The target was a bacterial SgcJ/EcaC family oxidoreductase.

Target sequence: MAVEKLYDDAWNQGDAGMLSSFFTPDAVIINPHGEVVEGRDEFKDLMGSLFLSRFKGSIHESKILRIHFLQGGVAVVDGEATVTEMSEQGDRSVTVVRFTDVMVKDSGRWLISDTRAYVFAPNQQS

Starting minibinder sequence: SNIYTLKAFFDEKDKEIKFIYSVNGKNPKEYNFKEIIKLANSKDDILSIVIIAYLNGIMLLLL

A model of the two together, with the target as the first chain:
Amino acid sequence: MAVEKLYDDAWNQGDAGMLSSFFTPDAVIINPHGEVVEGRDEFKDLMGSLFLSRFKGSIHESKILRIHFLQGGVAVVDGEATVTEMSEQGDRSVTVVRFTDVMVKDSGRWLISDTRAYVFAPNQQS
Amino acid sequence: SNIYTLKAFFDEKDKEIKFIYSVNGKNPKEYNFKEIIKLANSKDDILSIVIIAYLNGIMLLLL
């Protein structure tokens, strides 16, 4: 569905709704800066204002490293997310974070109940 | 075990976000947002989990 500027704004709101629907209503989300988002509704509001504007000029890549089923309908997933950004001067910035999700199957759908993004402690730099 | 990779970027030509999904680097396929959401709702548990977790990984970097 191609969207003009007005339609782009409607797409962002629709995308936030669809993305937030993959979280449980009381999900807890912690980003790599230690900021906490509590609940599906708060997440939807944040993504509705940020998603498309944050995406332009960057390339995002994720790898799923491990899926560990704890029991029927419960899974723990480990992954790695990378964002590459390019300045107009050709400078390249790469940010890598790890994440861990706890997921539950509810009424035939997998949902995230908890997610944590983090970085490993830094190595000696000099 | 399998390595699942999702790449996401803004396609300036089509003015929308595109996704490239592959398993073990084989048969990469390009999806738009509606198409990737269909994969996230798959009856295949592994596929559903992977796509949802991957989308979450991307979103965590936006926050």

All structures and effects on binding were computational predictions, not measurements.

## Variant 1: N56G

Predicted binding improved after N56G, and this variant became the reference. In the binder's second helix, Asn56 had hydrogen-bonded to target Asp101 and Thr115, whereas glycine only grazed target Phe23 and Ile112. Nearby, binder Val50 gained contact with target Ile64, and binder Tyr54 bonded to the backbone of target His60. Removing the side chain may have let the helix settle more favorably.

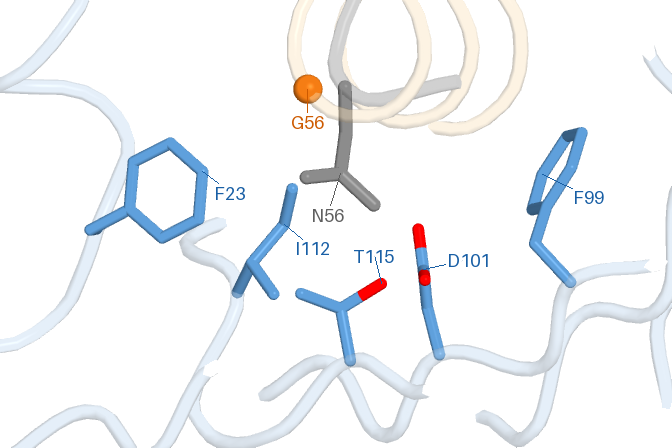
N56G, with the old residue in gray, the new in orange, and target Phe23, Phe99, Asp101, Ile112 and Thr115 in blue. Throughout, dashed lines are the polar contacts of just the one model drawn; the description keeps to bonds found in a majority of the models.

## Variant 2: A8G and S48Q

When A8G and S48Q were introduced, modelled binding improved, and both were carried forward. Position 8, in the binder's first strand, lost its packing against target Phe55 but kept its backbone hydrogen bond to target His60. In the second helix, Ser48 had only brushed target Trp110, while glutamine lay against target Arg109 and Trp110 and bonded to the latter's backbone. Neither mutation was tested alone.

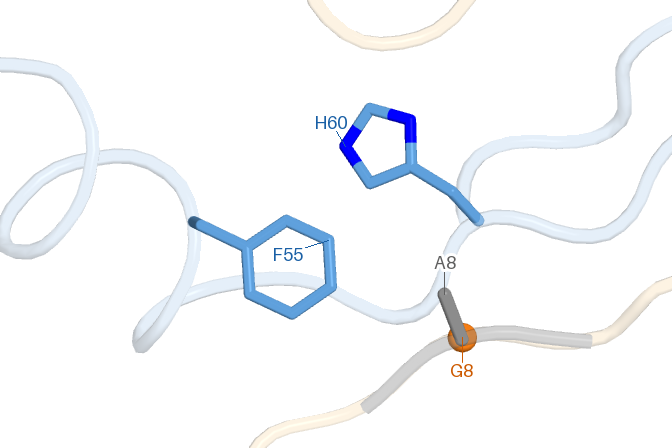
A8G beside target Phe55 and His60.

## Variant 3: G8M and L62V

The prediction for G8M with L62V was weaker binding, so the reference stood. Binder Met8 added packing against target Phe55 and His60. At the end of the second helix, Val62 touched target Met47 and Phe55 but lost leucine's contacts with target Phe51, Arg54 and His60, including a backbone hydrogen bond to Arg54. Either these losses or crowding at position 8 could have been responsible.

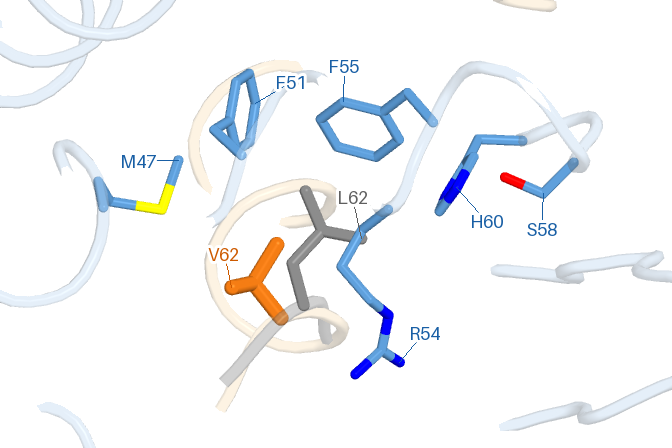
L62V among target Met47, Phe51, Arg54, Phe55 and His60.

## Variant 4: F33W and I58T

Grafting F33W and I58T onto the reference left its predicted grip about the same, and neither was kept. In the binder's first helix, Trp33 gained a hydrogen bond to target Asp15 and exchanged contact with target Trp11 for Met18 and Phe51. The smaller Thr58, in the second helix, no longer reached target Phe51. Gains and losses may have cancelled.

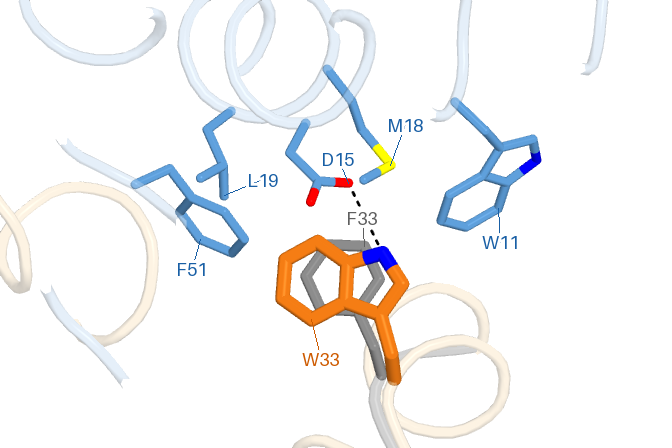
F33W with target Trp11, Asp15, Met18, Leu19 and Phe51.

## Variant 5: I49L and L60F

I49L with L60F was estimated to make little difference to binding, and the reference was retained. Both lay in the binder's second helix. Leu49 traded target Ile67 for Ala75, while Phe60 left target Ile29 and Thr115 and reached Ala81, Val97 and Phe99. These largely nonpolar surfaces apparently accepted other hydrophobic shapes.

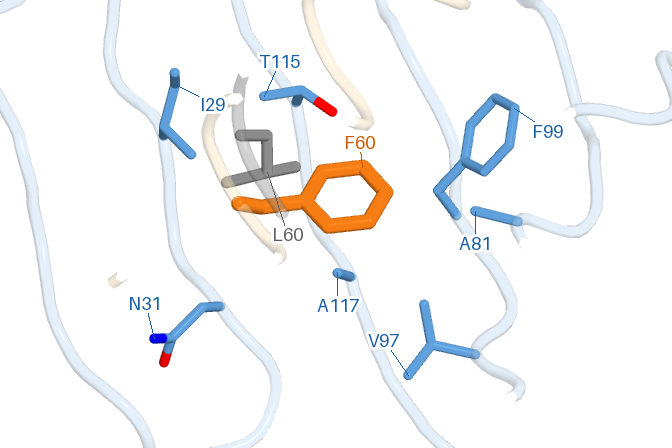
L60F among target Ile29, Ala81, Val97, Phe99 and Thr115.

## Variant 6: F10Y and D45E

Computed binding after F10Y and D45E was essentially unchanged, and the pair was dropped. Tyr10, in the binder's first strand, added contact with target Phe55. Glu45, in the second helix, preserved aspartate's salt bridge to target Lys105 and hydrogen bond to target Trp110, and also touched target Phe69. Either acid seemed able to supply these bonds.

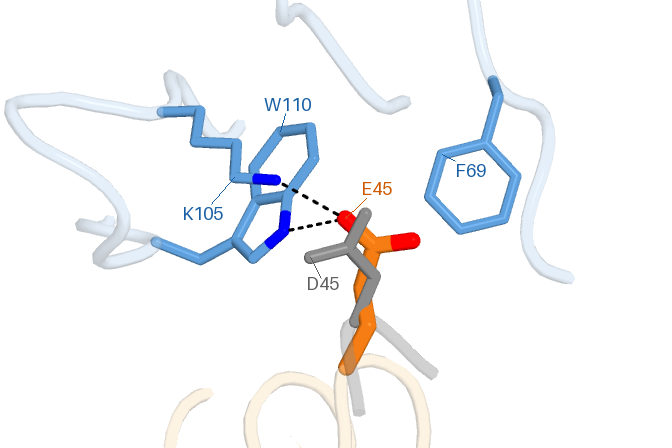
D45E with target Phe69, Lys105 and Trp110.

## Variant 7: F10Y and I37L

With F10Y and I37L introduced, binding was expected to stay about the same, so neither was adopted. Binder Tyr10 rested on target Leu52 and Lys56, and Leu37, in the first helix, on target Met18 and Phe22. Both conservative mutations reproduced the earlier packing.

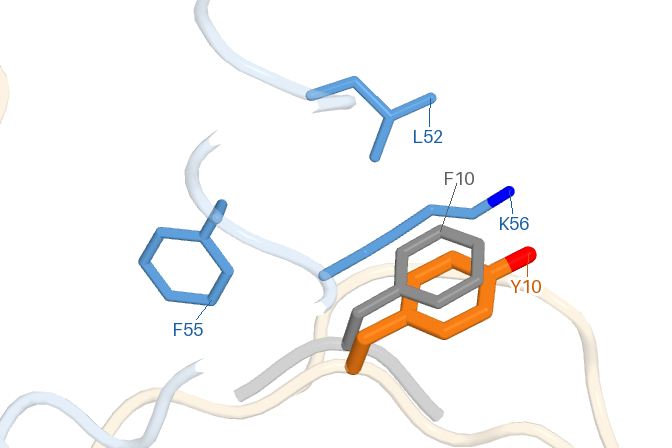
F10Y near target Leu52, Phe55 and Lys56.

## Variant 8: N2D

The computed call for N2D was no appreciable change in binding, and Asn2 stayed. In the binder's N-terminal loop, both residues merely skimmed target Ile64 and Leu65, probably leaving the new charge too peripheral to matter.

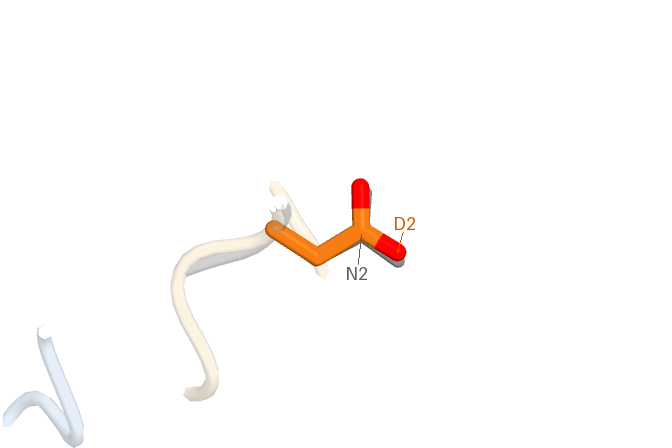
N2D, with no target residue close enough to be drawn.

## Variant 9: I49V

Placing I49V on the reference left its modelled hold much as before, and it was not kept. Although shorter, binder Val49 still met target Ile67, Phe69, Met103 and Trp110. As with leucine earlier, this hydrophobic patch appeared tolerant of different aliphatic side chains.

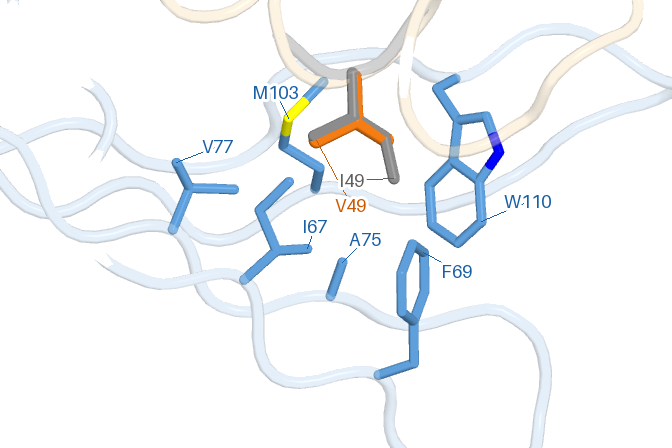
I49V against target Ile67, Phe69, Met103 and Trp110.

## Variant 10: K7R

K7R was estimated to leave binding about level, so the reference stood. In the binder's first strand, lysine and arginine both lay against target Ile59 and Glu61, consistent with their shared positive charge and long side chains.

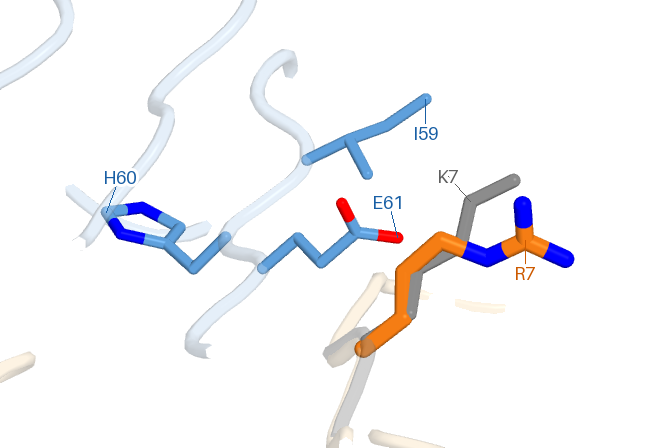
K7R beside target Ile59, His60 and Glu61.

## Variant 11: G8L and N41W

Predicted binding fell after G8L and N41W, and both were discarded. Binder Leu8 added contact with target Phe55. In the first helix, Trp41 replaced asparagine's hydrogen bond to target Arg109 with packing against that residue and target Phe22. A bulky residue at position 8 had again accompanied a decline, suggesting crowding, although the lost hydrogen bond could also have contributed.

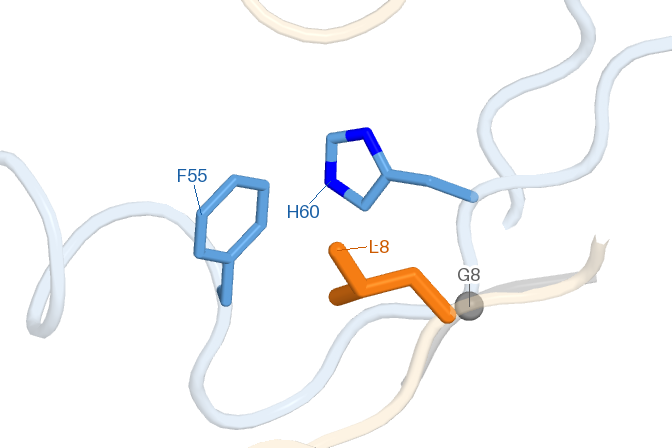
G8L next to target Phe55 and His60.

## Variant 12: N41D

When N41D was introduced, modelled binding stayed about the same, and asparagine was retained. Binder Asp41 turned the hydrogen bond with target Arg109 into a salt bridge. The cost of drawing a charge out of water may have offset the added attraction.

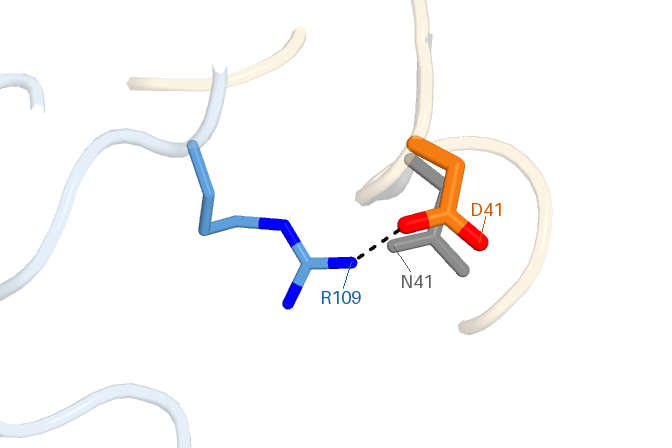
N41D with target Arg109.

## Variant 13: Y54Q

The prediction for Y54Q was stronger binding, and this variant became the reference. In the binder's second helix, Tyr54 had touched target Ser62 and bonded to the backbone of target His60. Gln54 instead formed hydrogen bonds with target Ser62, involving the backbone of each residue, and also contacted target Ile64. A flexible amide probably suited this strand edge better than a bulky ring. Elsewhere, binder Phe19 gained contact with target Phe55.

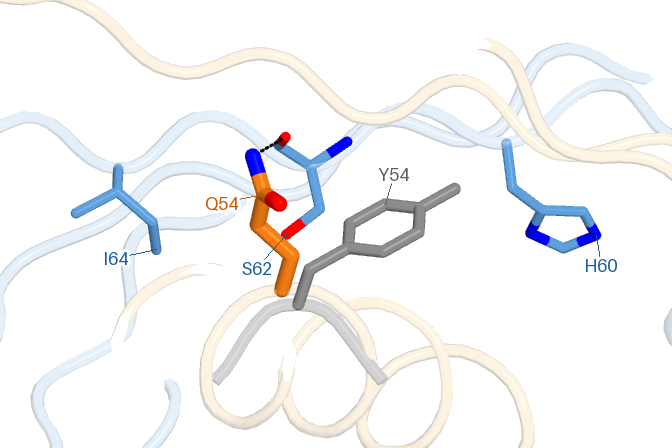
Y54Q alongside target His60, Ser62 and Ile64.

## Variant 14: A53V

Adding A53V to the reference loosened its predicted grip, so alanine stayed. In the binder's second helix, Ala53 had contacted only target Ile64, whereas valine also reached target Val77, Phe99, Asp101 and Met103. The added contacts did not explain the decline, but crowding near the charged Asp101 or valine's lower helix propensity might have contributed.

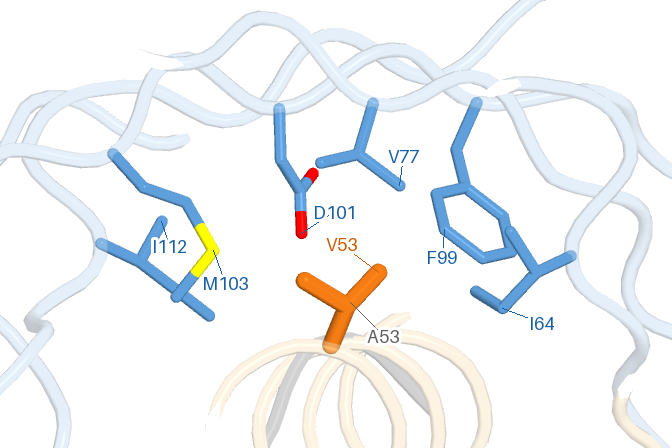
A53V among target Ile64, Val77, Phe99, Asp101 and Met103.

## Variant 15: L63W

L63W was computed to have little effect on binding and was not adopted. At the binder's C-terminus, tryptophan gave up leucine's contacts with target Phe43 and Met47 and reached target Glu35, Val36, Val37 and Leu50. Its backbone hydrogen bond moved from target Arg54 to Asn31. The exchange appeared roughly even.

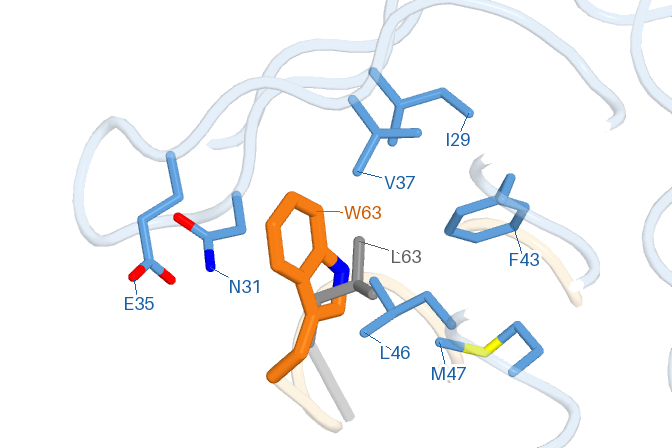
L63W with target Asn31, Glu35, Val37, Phe43, Leu46 and Met47.

## Variant 16: Y4E

Predicted binding after Y4E was far weaker, and the mutation was rejected. Tyr4, in the binder's first strand, had packed against target Ile64 and paired with its backbone, but Glu4 made no stable contact. The binder shifted, losing the backbone bond between its Leu6 and target Ser62, while binder Lys18 paired with target Leu65. A charge beside the nonpolar Ile64 plausibly disfavored the original strand pairing.

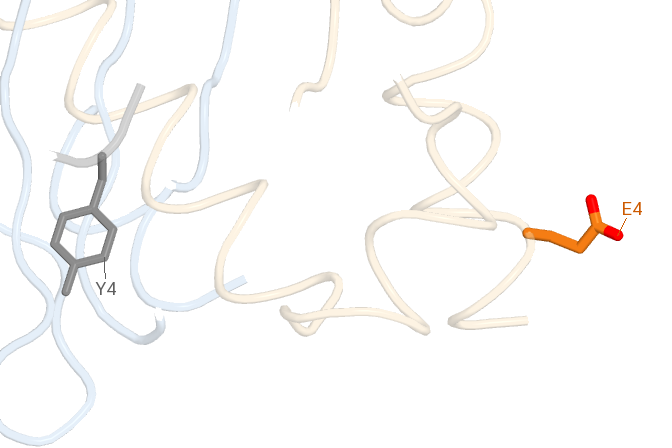
Y4E, with the old binder laid onto the new pose and no target residue close enough to be drawn.

## Variant 17: I17L

With I17L introduced, binding was expected to remain similar, and the reference was retained. In the binder's second strand, leucine kept contact with target Trp11, Phe51 and Phe55 but lost target Leu52. Either isomer seemed to suit this aromatic cluster.

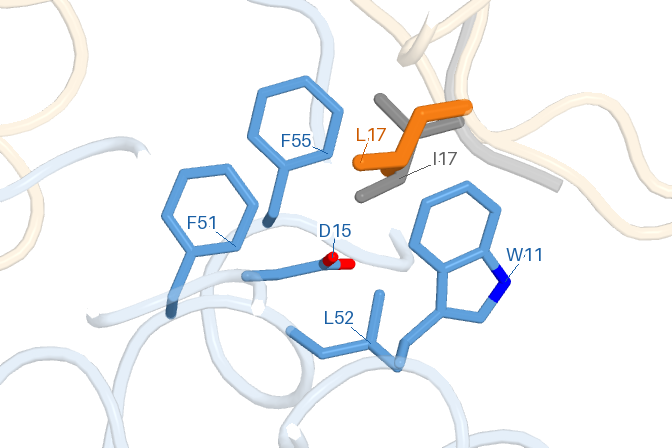
I17L among target Trp11, Phe51, Leu52 and Phe55.

## Final design

The best design was variant 13, which carried A8G, S48Q, Y54Q and N56G. It was predicted to bind far better than the starting design, with a confidently modelled interface.

Final sequence: SNIYTLKGFFDEKDKEIKFIYSVNGKNPKEYNFKEIIKLANSKDDILQIVIIAQLGGIMLLLL

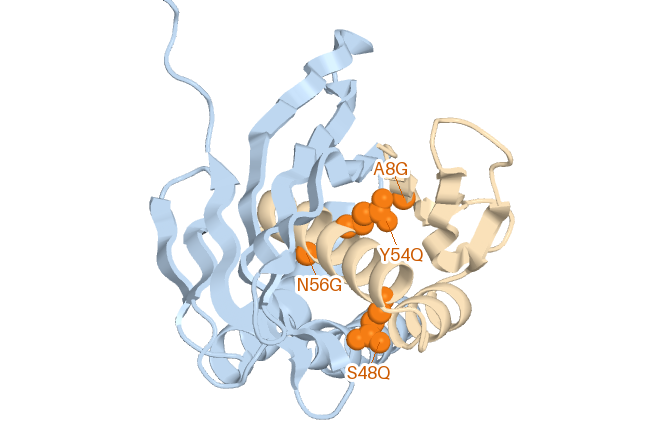
The final complex, with the target in pale blue, the binder in pale orange and side chains that differ from the start as orange spheres.

The predictions favored a binder whose first strand paired, through the backbone of positions 4, 6 and 8, with target Ile64, Ser62 and His60. Hydrophobic side chains carried much of the remaining interface: binder positions 17 and 62 covered target Phe51 and Phe55, positions 37 and 52 met target Phe22, and an aliphatic residue at 49 lay against target Phe69, Met103 and Trp110. Polar residues fitted where they had partners, with glutamine at binder position 54 facing target Ser62 and an acid at 45 facing target Lys105.

Small residues were preferred at binder positions 53 and 56, while Gly8 and Gln48 were supported only in combination. The predictions argued most strongly against glutamate in place of binder Tyr4, also against valine at 53, and less certainly against bulky side chains at 8.